# Minibinder designs against a DUF4325 domain-containing protein

The target was a DUF4325 domain-containing protein from Eubacteriales, possibly a single domain of the full protein.

Target sequence: MMDNSIVLEFDKSIPNLAGYEYGVSIYEEQIKGKLDISKNFEIEFPDYIEMIASSFVQGLFSDIVNQIGLANTESRLTIKAATLDIAESIKRKL

Starting binder sequence: SMTIKEKYDEFMKLLRRKPLKNITEEEYEEIKSFVENADWSPEEQQRKNALKEVLGLIILAWAEKAAQ

Here is the predicted structure of the unmutated complex.
């Protein structure tokens, strides 16, 4: 059974996610080839992350947006994070 | 001397590893000077904009800390 969800993992000593290239590297290491983006999918951010910059989000989702477009990415993606406010903030950075 | 890419990478490492409220005024001014003065090519605009965003977030983090 495929749950179509990824829980992202980082070094717990890093409170901030920033940088387009860093976002791309996390996508390549942890997301690429592990989600069915033709269906609804979920990305979960761990609760020890304090700040997530737009540059990181754009890098993280760049290949998905290239494949299915921004509108489909927005409609299919669910973000899980420590709070709903954080999750909504991340999704707005697409 | 360091290339723009190398300097950007060094600043991004700092900004990932340090709570933004603990970024010093000296560190902030170094990053700001780099953003304002480097010869950014069109291909480098995403990097420039990433640093600008985090500079704004540092100001907000300092303001929140000062309001405590």
């Amino acid at each position: 059974m495929m749950d179509n969800s990824i829980v992202l993992e980082f070094d717990k000593s890093i409170p901030n996610l920033a940088g387009y290239e860093y976002g791309v590297s996390i996508y390549e290491e942890q997301i690429k080839g592990k989600l069915d983006i033709s269906k609804n999918f979920e990305i979960e951010f761990p609760d020890y992350i304090e700040m997530i910059a737009s540059s990181f989000v754009q890098g993280l989702f760049s290949d998905i947006v290239n494949q299915i477009g921004l509108a489909n990415t927005e409609s299919r993606l669910t973000i899980k994070a420590a709070t709903l406010d954080i999750a909504e903030s991340i999704k707005r950075k697409l | 001397s360091m290339t723009i890419k190398e300097k950007y990478d060094e600043f991004m490492k700092l900004l990932r590893r340090k709570p933004l409220k603990n970024i010093t005024e000296e560190e902030y001014e170094e990053i700001k000077s780099f953003v304002e003065n480097a010869d950014w090519s069109p291909e480098e605009q995403q990097r420039k904009n990433a640093l600008k965003e985090v500079l704004g977030l540092i100001i907000l983090a300092w303001a929140e800390k000062a309001a405590q």

All structures and binding effects described here were computed, and none was measured.

## Polar side chains of binder helices 1 and 3

Design 1 introduced Q46W into helix 3 of the starting binder, which served as the initial reference. Predicted binding was sharply reduced. Binder Q46 had packed against target Y20, whereas the tryptophan variant could not be placed on the target with confidence. An indole can stack well with tyrosine, but here it may have been too bulky and rigid to replace a slender amide.

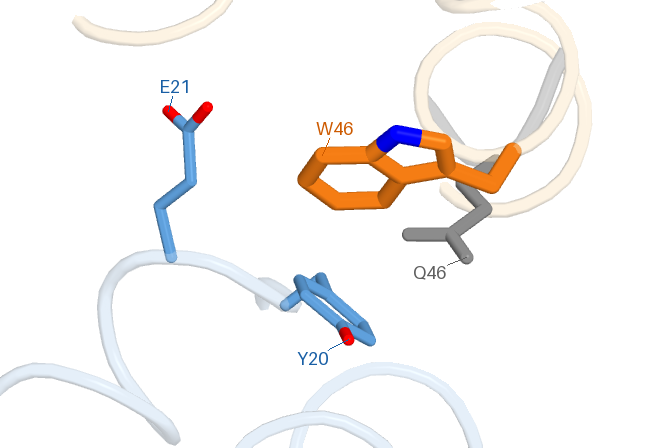
Q46W near target Y20 and E21, with the old side chain in gray, the new one in orange and target residues in blue. These views use one predicted model apiece and draw its polar contacts as dashes; the description keeps to bonds found in a majority of the models.

R16H, in helix 1 of design 2, was predicted to be severely damaging. Binder R16 had formed a main-chain hydrogen bond with target N16, donated another to the backbone of target A18 and rested on target Y22. No reliable binding arrangement emerged with histidine, whose short, stiff ring perhaps could not follow the same path across the surface.

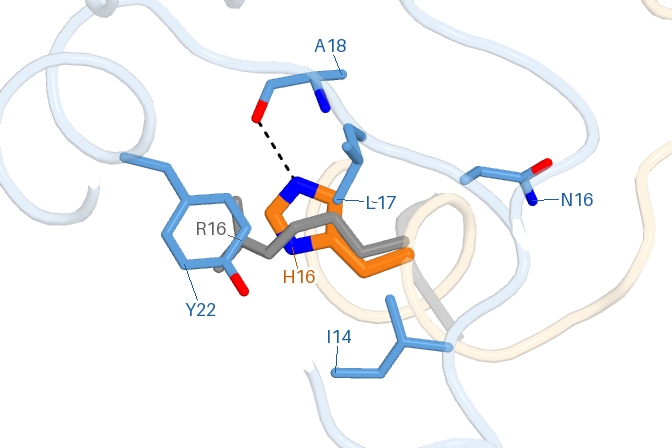
R16H with target I14, N16, L17, A18 and Y22.

With E53D in helix 3, design 3 came out behind in the prediction. Binder E53 had packed on target A53 and S54 and hydrogen-bonded to both the backbone and the side chain of that serine. Aspartate kept only the side-chain bond. Since the charge was the same, the shorter reach was the likely cause.

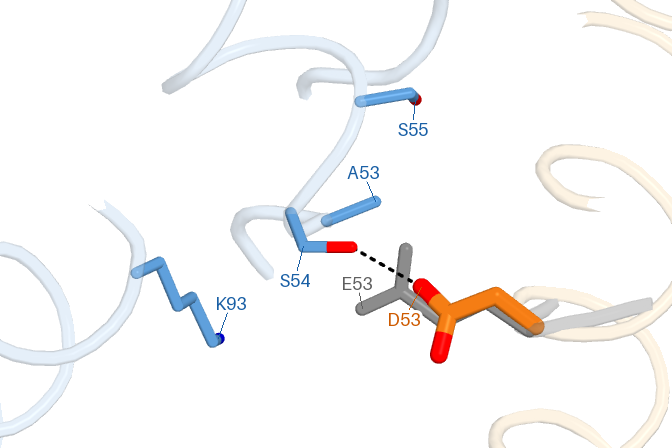
E53D with target A53, S54, S55 and K93.

Design 4 reversed a charge in helix 3 with R47E, and predicted binding was essentially unchanged. The salt bridge from binder R47 to target E21 disappeared, and the new glutamate found no lasting partner. Binder Y8 instead packed against and hydrogen-bonded to target E21, while binder D9 lay close to that like charge. The tyrosine may have compensated for the missing bridge. The change was not retained.

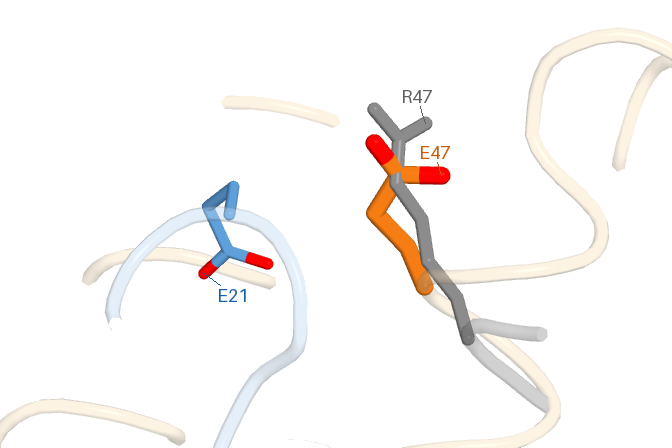
R47E beside target E21.

Another charge reversal, E53K in design 5, caused a large drop in predicted affinity. The packing and hydrogen bonds of binder E53 around target A53 and S54 gave way to a complex too uncertain to interpret. Lysine cannot accept hydrogen bonds through its side chain, so it was probably a poor partner for the serine's hydroxyl and backbone amide.

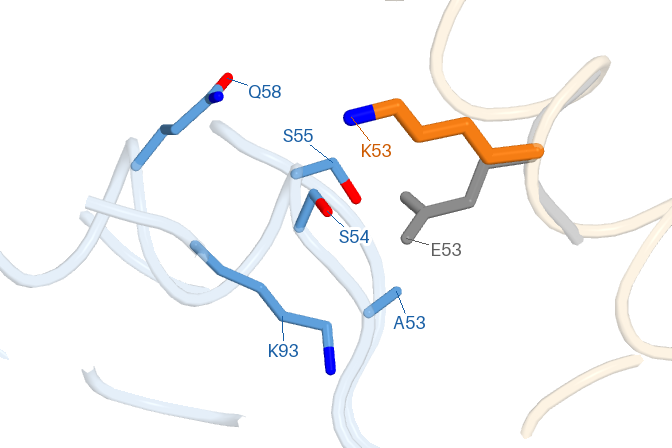
E53K laid onto the reference pose, with target A53, S54, S55, Q58 and K93.

## Along binder helix 3

Design 6 carried I58V, and predicted binding was greatly improved. Neither isoleucine nor valine at this binder position made a persistent contact with the target, so the contacts did not explain the gain. Removing one carbon from a branched hydrophobic side chain might have altered how helix 3 settled within the binder, although this was conjecture. Design 6 became the reference, and V58 was carried forward.

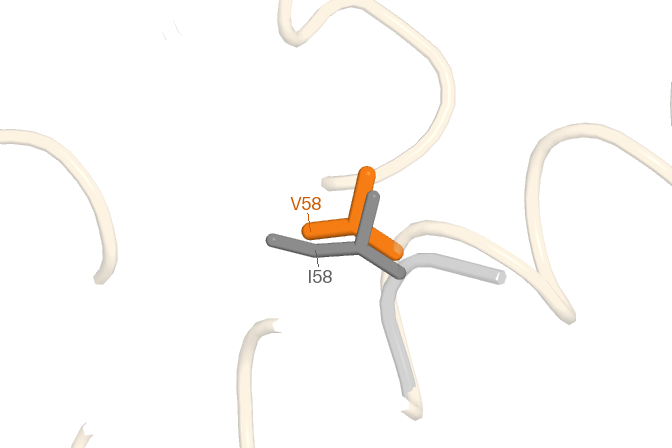
I58V, with no target residue near enough to be drawn.

R47I put design 7 far behind this reference in the prediction. Where binder R47 had made a salt bridge with target E21, isoleucine only grazed it, and packing between binder V54 and target M51 was also lost. The missing bridge seemed an insufficient explanation, given the outcome of R47E. More plausibly, a hydrophobic, β-branched residue suited this polar spot poorly and disturbed the seating of the helix.

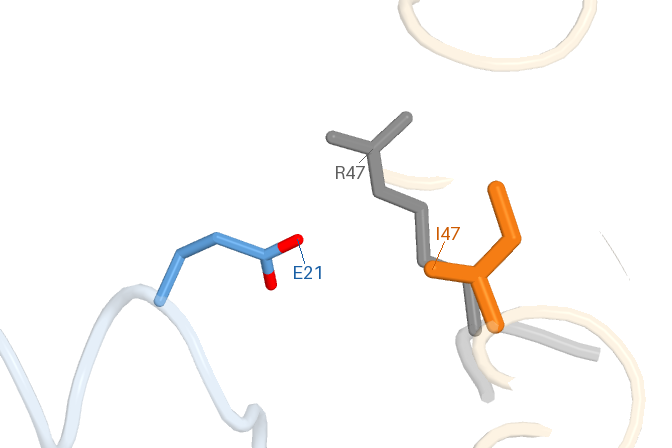
R47I beside target E21.

Predicted affinity decreased steeply with E53M in design 8. Binder E53 had supplied both packing and hydrogen bonds at target A53 and S54, and with methionine no dependable pose was found. Methionine is long and flexible like glutamate but has no strong hydrogen-bonding group, which suggested that filling the space was not enough.

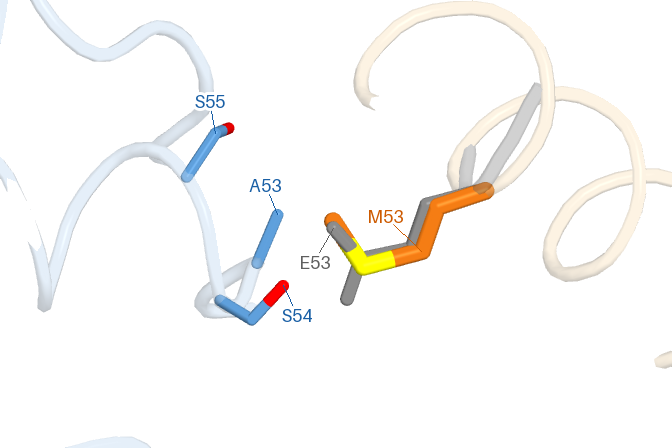
E53M laid onto the reference pose, with target A53, S54 and S55.

Design 9 revisited E53D, now alongside V58, and the change was predicted to be strongly damaging. The hydrogen bonds from binder E53 to target S54 were lost, leaving aspartate in only glancing contact with target A53, S54 and S55. Binder V54 also stopped packing on target M51. The shorter acid had thus fallen behind in two backgrounds, supporting the idea that length mattered.

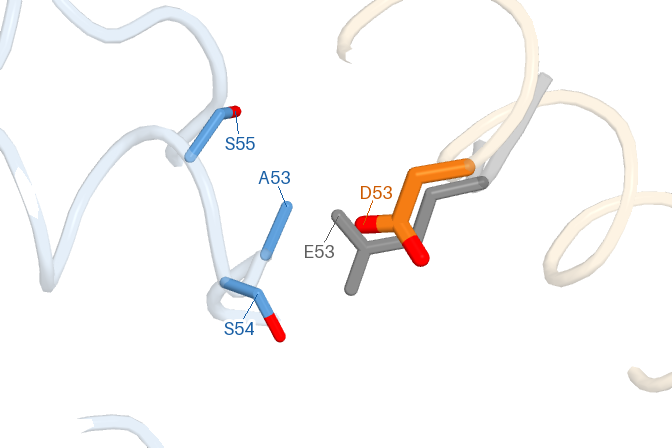
E53D in the V58 background, with target A53, S54 and S55.

## Binder helix 1, its adjoining loop and the target Y20 contact

In design 10, L15F in helix 1 markedly reduced predicted binding. Binder L15 had engaged target N16 through a main-chain hydrogen bond, which phenylalanine preserved. The contact that vanished lay elsewhere, between binder V54 and target M51. The larger ring may have upset the binder's internal packing and shifted helix 3, an effect that its own target contact would not reveal.

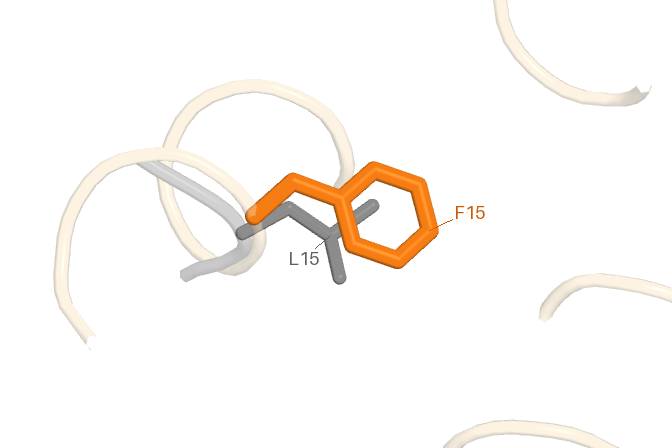
L15F, shown without target residues because none lay close enough.

Design 11, with K13E in helix 1, came out ahead in the prediction. Binder position 13 had no sustained contact with the target before or after the change, so no direct interaction accounted for the result. One possibility was that glutamate stabilized the helix by pairing with binder R16 or R17, about a turn away. This design became the reference, carrying E13 and V58.

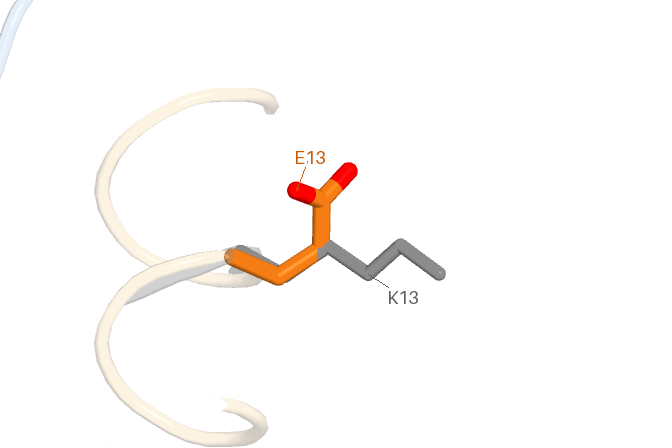
K13E, with no target residue within drawing range.

Predicted affinity decreased when design 12 introduced Q46E in helix 3. Glutamate packed on target Y20 just as binder Q46 had, so the contacts did not distinguish them. The two side chains have nearly the same shape, but a carboxylate is costlier to shield from water. It may have been less welcome against the aromatic ring, with the acidic target E21 next in the chain.

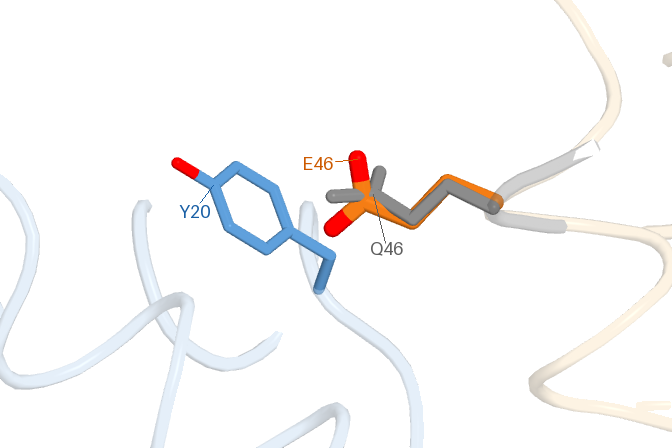
Q46E against target Y20.

The conservative change R16K left design 13 far behind in the prediction. Lysine kept the main-chain bond to target N16 and the packing on target Y22, but lost arginine's bond to the backbone of target A18. Binder P19 also came away from target P15. Binder R17 gained a salt bridge to target D11, a hydrogen bond to target S13 and packing on target I14, without rescuing the design. Lysine may have brought a concentrated charge into the site without satisfying it as arginine had.

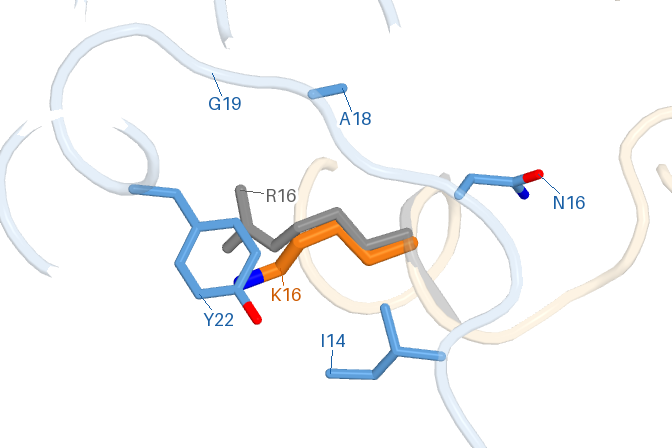
R16K with target I14, N16, A18, G19 and Y22.

Design 14 changed the next residue in helix 1, R17M, and predicted binding was reduced. In the reference, binder R17 had only brushed target S13, I14 and P15, and methionine similarly skimmed S13 and P15. So small a difference in contacts explained little. Methionine could not, however, form the salt bridge to target D11 that arginine had made in design 13.

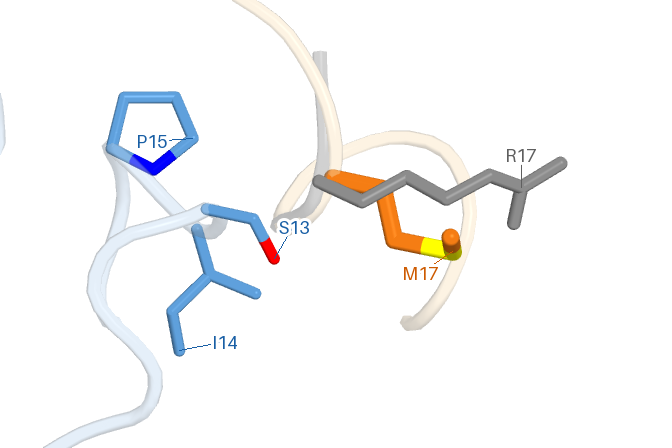
R17M near target S13, I14 and P15.

P19M, in the loop after helix 1, was predicted to be damaging in design 15. Methionine preserved the packing of binder P19 on target P15 and also reached target E50, while binder R17 gained a salt bridge to target D11 and a hydrogen bond to target S13. Added contacts therefore did not ensure a better prediction. Proline restricts the backbone, and its removal may have loosened a loop that lay directly against the target.

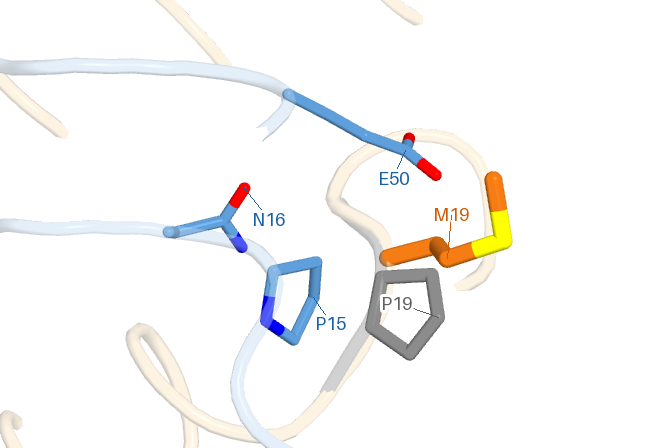
P19M with target P15, N16 and E50.

## The target surfaces around Y20 and S54

R47S in helix 3 was predicted to be tolerated in design 16, with no clear gain or loss. Serine made no stable target contact in place of the salt bridge from binder R47 to target E21. As with R47E, binder Y8 packed on and hydrogen-bonded to that glutamate, and binder D9 sat near its like charge. The bridge again appeared replaceable when position 47 stayed polar. The reference kept R47.

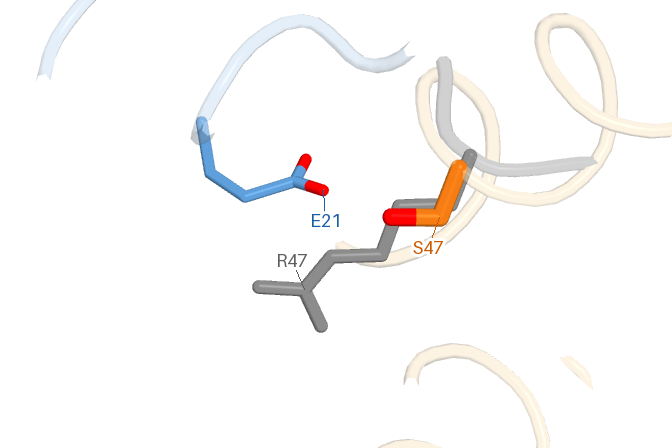
R47S beside target E21.

Design 17 introduced A50D in helix 3, and predicted affinity increased. Binder A50 had scarcely reached target S55, whereas aspartate packed on target G19 and hydrogen-bonded to the backbone of target Y20. That tyrosine begins a helix, where free backbone amides are natural partners for a carboxylate, so the aspartate probably acted as a helix cap. Binder R17 also engaged target D11, S13 and I14, although similar gains had accompanied poorer predictions earlier. D50 joined E13 and V58 in the new reference.

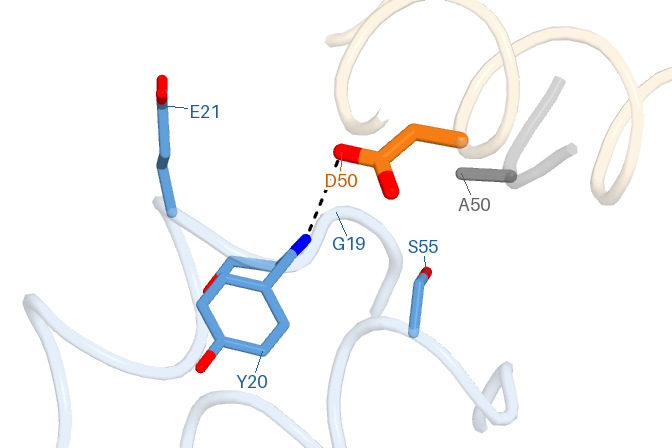
A50D with target G19, Y20, E21 and S55.

Removing a charge with E53Q in design 18 left predicted binding about the same. In this reference, binder E53 packed on target A53 and S54 and hydrogen-bonded to the backbones of target S54 and S55 and to the S55 side chain. Glutamine lost the packing but bonded to both serine side chains and the S55 backbone, while binder D50 added a bond to target S55. Reach and hydrogen bonding thus seemed more important than negative charge. The change was not carried forward.

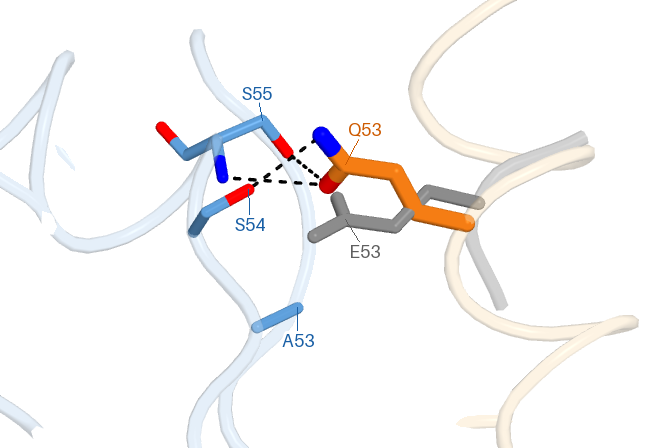
E53Q with target A53, S54 and S55.

Design 19 carried R16L in helix 1, which was predicted to be tolerated, leaving the reference in place. Leucine gave up the bond from binder R16 to the backbone of target A18, but kept the main-chain bond to target N16 and packed on target L17, A18 and Y22. The broader nonpolar contact may have offset the lost bond. Neither positive charge nor that bond appeared essential, although histidine and lysine had been tried in earlier backgrounds.

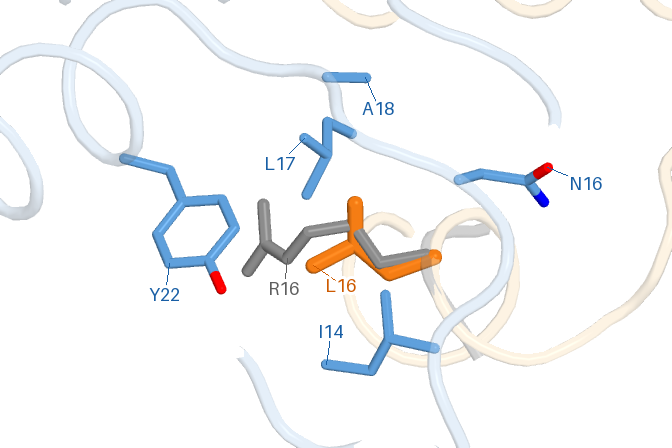
R16L with target I14, N16, L17, A18 and Y22.

## The interface as a whole

Design 17 was the best overall. It combined K13E, A50D and I58V, had a confidently modelled interface and came out far ahead of the starting binder in the prediction.

Its sequence was: SMTIKEKYDEFMELLRRKPLKNITEEEYEEIKSFVENADWSPEEQQRKNDLKEVLGLVILAWAEKAAQ

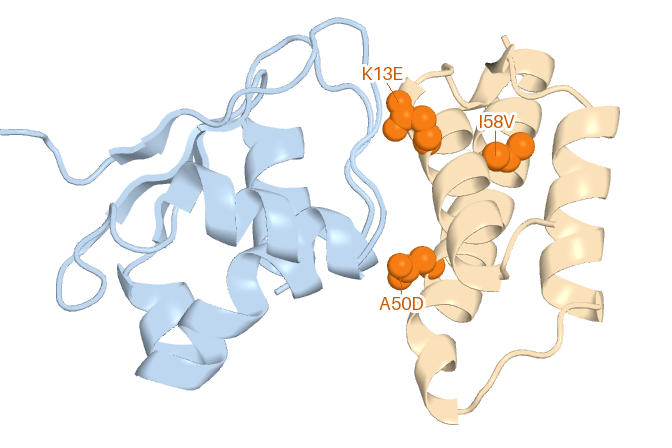
The final complex, with the target in pale blue, the binder in pale orange and the side chains that differ from the start as orange spheres.

On one side of the interface, the predictions favored a binder segment that held target N16 through the main chain of binder residues 15, 16 and 18. Position 16 was best served by arginine or leucine lying against target Y22. Leucine was preferred at 15, arginine at 17 within reach of target D11 and S13, and proline at 19 against target P15. Binder M12 packed on target A18, and binder L20 and L57 on target M51, but these binder positions were not varied.

Along helix 3, the predictions favored neutral glutamine at 46 against target Y20, aspartate at 50 against the backbone of that tyrosine, and glutamate or glutamine at 53, long and polar enough to bond with target S54 and S55. Position 47, facing target E21, accepted polar residues of either charge or none. Away from direct contact, valine at 58 and glutamate at 13 were predicted to be advantageous.

The predictions argued against shortening position 53 or placing lysine or methionine there. They also disfavored large aromatic residues at 15 and 46, an acid at 46, histidine or lysine at 16, methionine at 17 or 19, and isoleucine at 47.